Mutating a minibinder against Vibrio PduA

The starting design is an 84-residue helical minibinder that lays its N-terminal loop along a strand of the target and rests its first two helices on the neighbouring surface. The target is the propanediol utilization protein PduA from Vibrio.

Target sequence: MSVQSLGMIETVGLTAAIEAADAAIKSANIVLIGYELTKSNGVITVKFEGETSAVNTAISAGCAAVSRIGEVYSHKVVSRSDNETSDASYADDDVTLLV

Starting binder: SKRRVFMSLKELAEALAEAMKEDGEEIATAAVRIMIRNLADQFDVDLEATIEQLKAMRPTTPDLSRAVSILIEAFEDEKEKRAA

Predicted structure:
């Protein structure tokens, strides 16, 4: 069983976040987890998971796509090994957007 | 205390309204249609329930009202496509 990594791209604004996610999905074999809004600063975090190499490729593609139209606030990769899984974020229907 | 994966519908409408101001309505509308398609592909989205929740919202500004209308239309279009 391969190690799954969590990729995150933080962007300024919704349009940039969507472009980042779309490019990430098209560039690598990753699963989109979702979008999260940080209410205080308007930053939107795109989250996705996959094998570490796929996640790195997806982050590169997403950041490149955003750099043409907006701003990347940050990006991050979290490995899901036993030593690094204490702070995982996964899909849970605790907001009303989707079922 | 909670795992947050998705924006609420209110948060989404607010973000769309801001994107319409910053990037223009045409660009922002095209983007959210991409988002809805990608979400519907990745998850078992209850599009009908989502549309009902959007229609029940009480937007407080004209910009938010327009954003909600765009979202309703986009979700309705995606629902129709998936019913085919």
């Amino acid at each position: 069983m391969s190690v799954q990594s969590l990729g995150m791209i933080e962007t300024v604004g919704l349009t940039a976040a969507i472009e980042a996610a779309d490019a990430a999905i098209k560039s690598a074999n990753i699963v989109l987890i979702g979008y999260e809004l940080t209410k205080s600063n308007g930053v939107i975090t795109v989250k996705f998971e996959g094998e570490t190499s796929a996640v790195n490729t997806a982050i590169s593609a997403g950041c490149a796509a955003v750099s043409r139209i907006g701003e990347v606030y940050s990006h991050k990769v979290v490995s899901r090994s036993d030593n690094e899984t204490s702070d995982a974020s996964y899909a849970d229907d605790d907001v009303t957007l989707l079922v | 205390s909670k795992r947050r994966v998705f924006m609420s519908l209110k948060e989404l409408a607010e973000a769309l309204a801001e994107a319409m101001k910053e990037d223009g309505e045409e660009i922002a509308t095209a983007a959210v249609r991409i988002m809805i398609r990608n979400l519907a592909d990745q998850f078992d989205v209850d599009l009908e329930a989502t549309i009902e929740q959007l229609k029940a919202m009480r937007p407080t500004t004209p910009d938010l009202s327009r954003a909600v209308s765009i979202l309703i239309e986009a979700f309705e279009d995606e629902k129709e496509k998936r019913a085919a």

All structures and binding changes here are computed from predicted interfaces, not measured.

Binder Val5 and Met7 make backbone hydrogen bonds with target Tyr35. On the binder's first helix, Leu12 and Ala15 cover target Leu14, while Asp23 hydrogen-bonds to target Thr15. On the second, Ala31, Ile34 and Met35 surround target Ile18. Each variant is built on the best design so far, the incumbent.

Following E11K/N38R, predicted binding is reduced. Binder Lys11 keeps the glutamate's contact with target Leu37. Arg38 turns a hydrogen bond with target Asp22 into a salt bridge, but also approaches target Lys26, and the pose shifts. Repulsion may offset the new pairing, and the starting design stays.

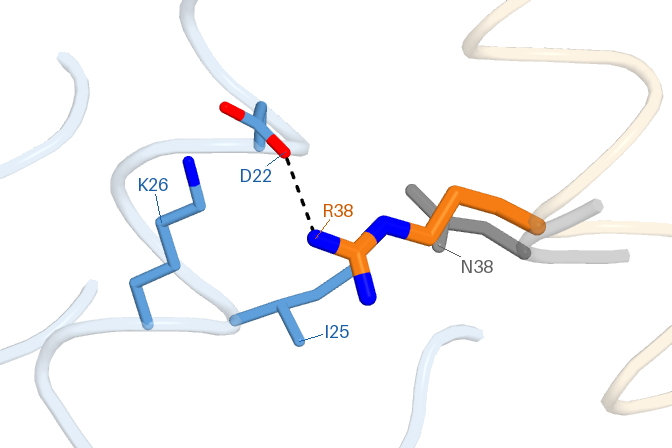
N38R, with the old side chain in gray, the new one in orange, and target Asp22, Ile25 and Lys26 in blue. The close-ups each come from a single predicted structure, whose polar contacts are dashed; the text goes by what most predictions agree on, which may be fewer bonds.

The prediction flags V5N/F43H as a possible affinity gain. Binder Asn5 keeps the backbone bond to target Tyr35, adds one to Ile33 and hydrogen-bonds to Glu36. Binder His43 trades packing against target Ile33 for a hydrogen bond to the Leu32 backbone. Either mutation could help by satisfying polar groups along the strand, and both enter the new incumbent.

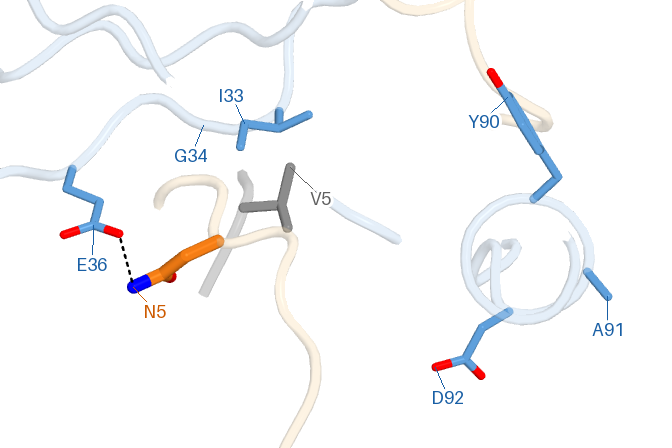
V5N beside target Ile33, Gly34 and Glu36.

Against the incumbent, L9T/L16Q is predicted to make a far poorer binder. The leucines had modest contact with target Val99 and Leu14, yet the variant cannot be placed reliably. Polar replacements may disturb how the first helix packs.

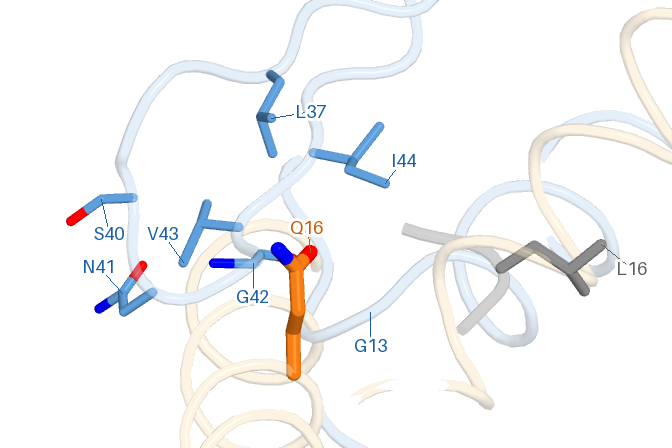
L16Q overlaid on the earlier pose, near target Gly13, Leu37 and Ile44.

Following I27F/D44I, modelled binding is essentially unaltered. Both binder positions go from glancing contact to real packing, Phe27 against target Thr15 and Ile69, and Ile44 against target Leu32. However, binder Gln42 and His43 each lose a hydrogen bond to the target backbone, which may cancel the benefit. Neither mutation is kept.

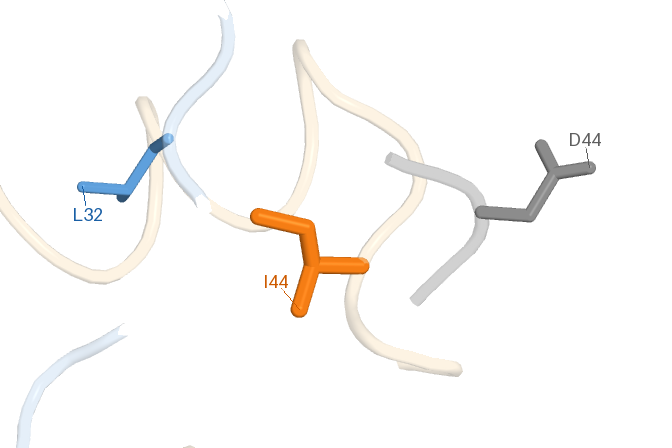
D44I at target Leu32, with the old binder overlaid on the new pose.

L12R/D23E is flagged for a large predicted affinity loss. Binder Arg12 leaves target Leu14 for Leu98 and Val99, and binder Glu23 touches target Thr15 without the aspartate's hydrogen bond. The binder moves, and its Asn5 loses bonds to the strand. Uncovering hydrophobic Leu14 is one plausible cost.

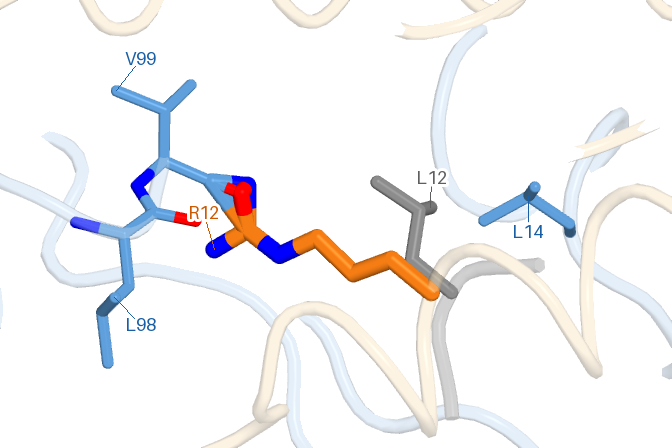
L12R with target Leu14, Leu98 and Val99.

Compared with the incumbent, F6L/I34A is expected to bind more weakly. Binder Phe6 spanned target Leu32 through Tyr35 plus Leu97, whereas leucine reaches only Ile33 and Gly34. Binder Ala34 loses target Asp22 and merely grazes Ile18. The pose shifts, perhaps because two patches are thinned at once.

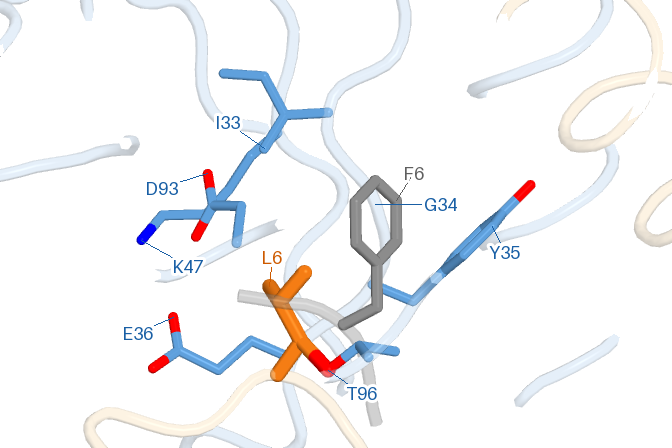
F6L alongside target Ile33, Gly34 and Tyr35.

Following I34V/A49I, computed binding drops. Binder Val34 still meets target Ile18 and Asp22, and position 49 gives up only a faint touch on target Thr96. Farther away, binder Asn5 loses target Glu36 and binder Phe6 loses target Leu32. The local contacts do not explain this well.

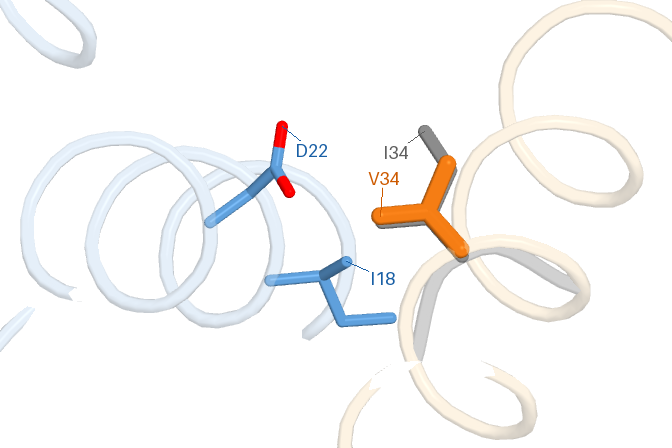
I34V against target Ile18 and Asp22.

The flag on L9E/D23N is a large loss in predicted affinity. Binder Asn23 preserves the hydrogen bond to target Thr15, but Glu9 gives up the leucine's contact with target Val99. The pose changes and binder Asn5 loses bonds to the strand. Charge at a hydrophobic position is a reasonable suspect, though it is not isolated.

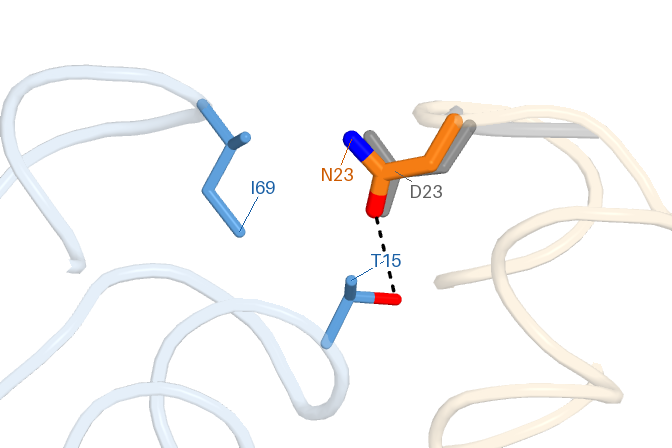
D23N near target Thr15 and Ile69.

Relative to the incumbent, R4A/M35P is predicted to bind far more poorly. Binder Arg4 lay against target Ile33, and Met35 against target Ile18 and Tyr35. No dependable pose emerges for the variant. Proline lacks the backbone NH that a helix needs, so it may distort the second helix.

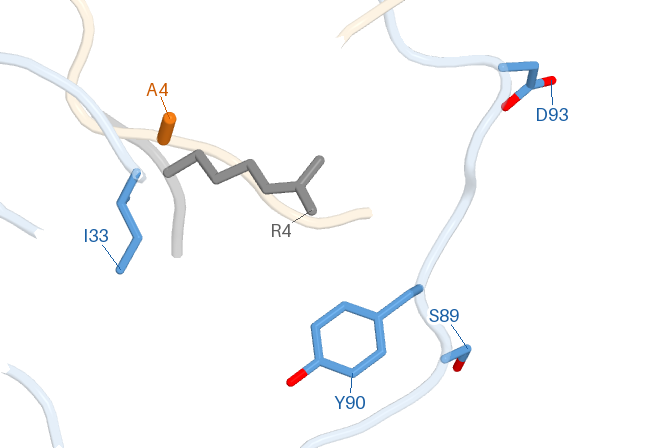
R4A overlaid on the earlier pose, near target Ile33, Ser89, Tyr90 and Asp93.

Following N5L/S8D, binding is predicted to weaken. Binder Leu5 only brushes target Tyr35, losing the asparagine's bonds to Ile33, Tyr35 and Glu36. Position 8 skims the target's tail before and after, so the lost strand pairing seems the likelier cause.

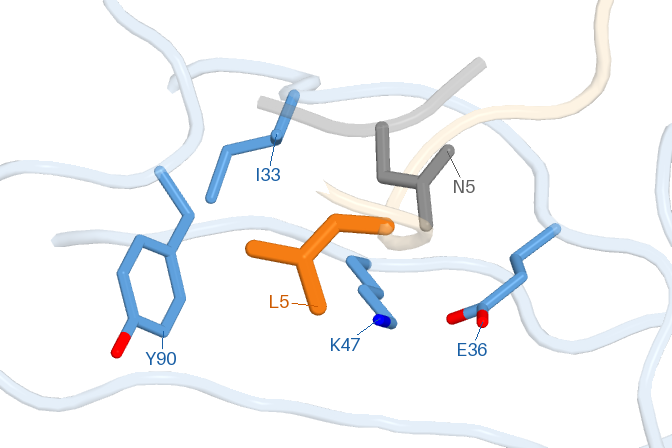
N5L with target Ile33, Glu36, Lys47 and Tyr90.

K2P/N38E is flagged as a possible no-op for predicted affinity. Binder Pro2 gives up a salt bridge with target Asp92 and hardly reaches Asp87. Binder Glu38 still lies against target Ile25, but replaces the hydrogen bond to Asp22 with a like-charge contact. The contacts do not explain why this costs so little. The incumbent stays.

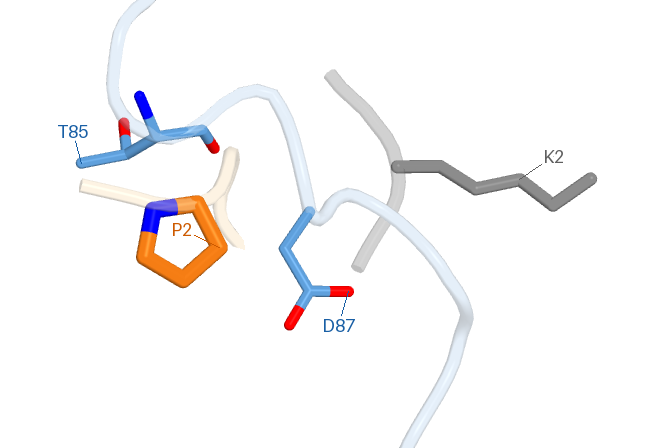
K2P near target Thr85 and Asp87, with the old binder overlaid on the new pose.

Against the incumbent, F6Y/A31L is modelled as a poorer binder. Binder Tyr6 trades target Leu32 and Tyr35 for more of the tail, while binder Leu31 adds target Glu19 to Thr15 and Ile18. New packing appears elsewhere, but hydrogen bonds to the backbone of target Tyr35 and Ile30 disappear. The extra bulk may be what displaces the binder.

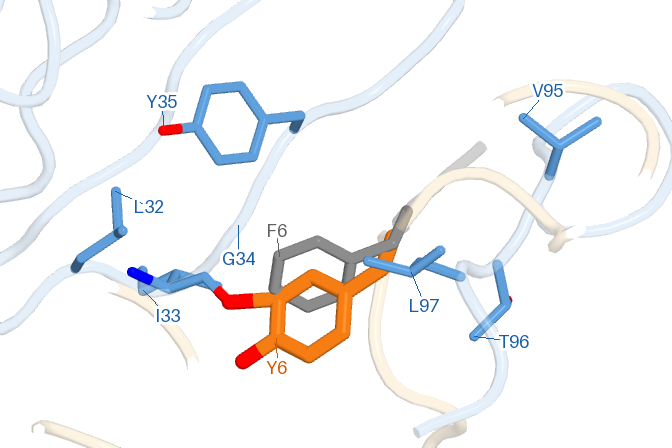
F6Y among target Leu32 to Tyr35 and Val95 to Leu97.

Following K2P/F6L, predicted binding is enhanced. Binder Pro2 exchanges the lysine's salt bridge for packing against target Leu6, Ile33 and Tyr90. The binder's own Leu6 covers just target Gly34 and Tyr35, and its Asn5 loses the bonds to target Tyr35 and Glu36. Neither mutation brought a gain with its earlier partner, so perhaps the smaller leucine lets the proline settle, or those partners masked a benefit. This becomes the incumbent.

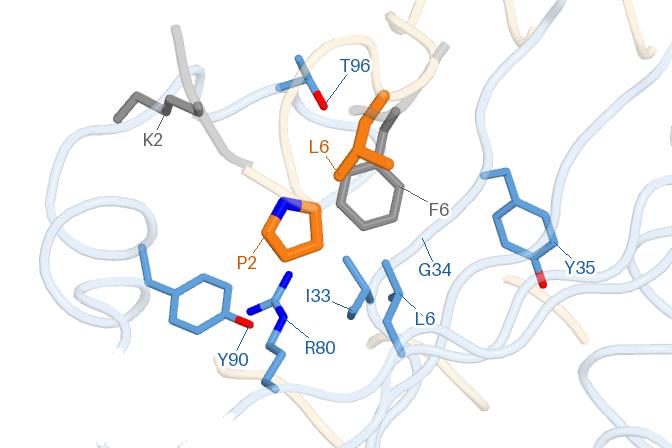
K2P and F6L with target Leu6, Ile33, Gly34, Tyr35 and Tyr90.

The prediction flags P2F/L6V as a possible affinity loss. Binder Phe2 keeps the proline's partners and adds target Arg80, but Val6 loses target Gly34 and scarcely reaches Tyr35. Binder Gln42 also loses its bond to target Ile30. Valine may be too short, or proline's rigidity may matter.

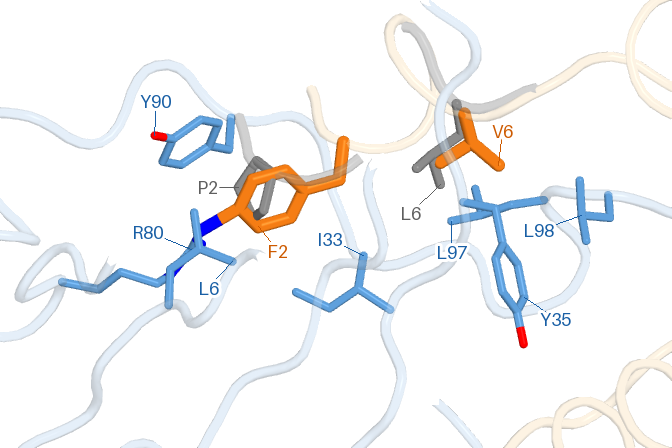
P2F and L6V with target Leu6, Ile33, Tyr35, Arg80 and Tyr90.

Next to the incumbent, T50V/Q53A is predicted to leave binding about the same. Neither third-helix position held the target before, and Ala53 now only grazes target Val95, which probably explains the indifference. The pair is not carried forward.

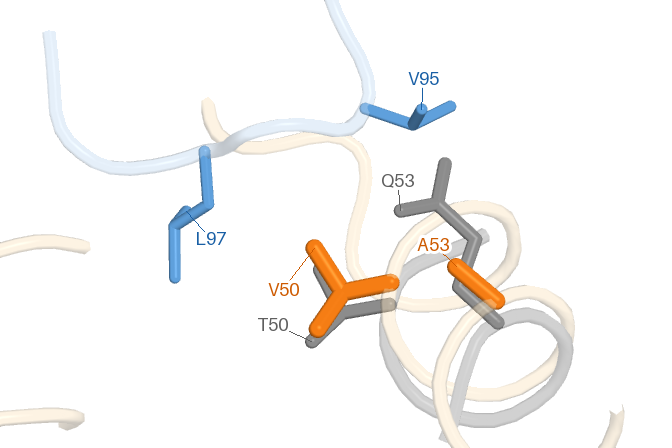
T50V and Q53A near target Val95 and Leu97.

Following M35W/Q42L, computed binding falls sharply. Binder Trp35 still contacts target Ile18 and Tyr35, but Leu42 cannot make glutamine's hydrogen bonds to the backbone of target Ile30 and Leu32. The pose shifts, and binder Pro2 slips off target Leu6. Both crowding and the missing bonds could contribute.

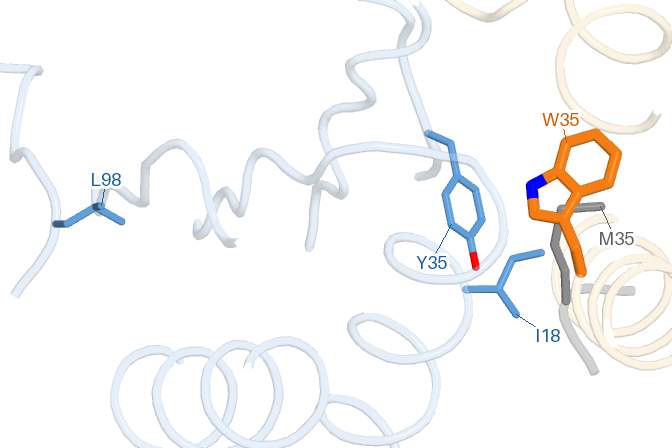
M35W with target Ile18, Tyr35 and Leu98.

L9F/L16K draws a flag for a large predicted affinity loss. In the incumbent, binder Leu9 has no stable target contact and Leu16 only brushes target Leu14, yet the variant finds no reliable placement. Direct contacts cannot account for that, which suggests a role in the binder's own fold.

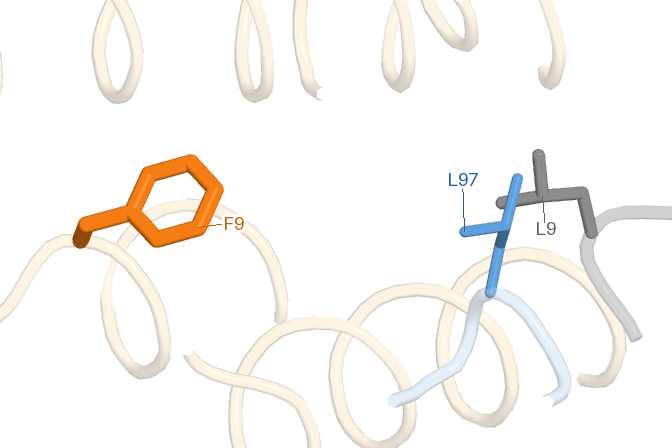
L9F overlaid on the earlier pose, near target Leu97.

The best design overall carries K2P/V5N/F6L/F43H. It is predicted to bind far better than the start, with a confidently modelled interface.

Final binder: SPRRNLMSLKELAEALAEAMKEDGEEIATAAVRIMIRNLADQHDVDLEATIEQLKAMRPTTPDLSRAVSILIEAFEDEKEKRAA

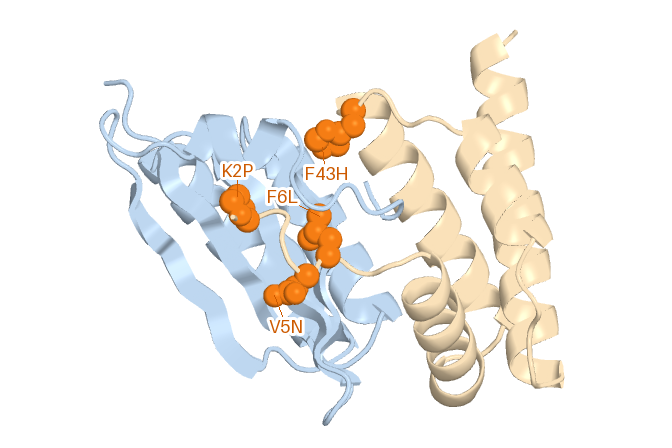
The final complex, with the target in pale blue, the binder in pale orange and the mutated side chains as orange spheres.

The predictions favor a binder that follows the target's strand and covers the adjacent helix. Along the strand, that means proline at binder position 2 against target Leu6, Ile33 and Tyr90, asparagine at 5 beside target Glu36, and leucine at 6 when paired with that proline. Binder Met7 pairs with the backbone of target Tyr35, while polar Gln42 and His43 bond to the target backbone around Ile30 and Leu32.

Over the helix, they favor hydrophobic binder Leu12 and Ala15 on target Leu14, and Ala31, Ile34 and Met35 around target Ile18, with binder Asp23 and Asn38 supplying hydrogen bonds. Since mutations came in pairs, the cautions are inferences: avoid replacing binder Leu9 and Leu16, charging position 12, shrinking 34, enlarging 31, putting proline or tryptophan at 35, or using leucine at 5 or 42. An added salt bridge or extra packing does not reliably improve predicted binding when the pose shifts or existing bonds are lost.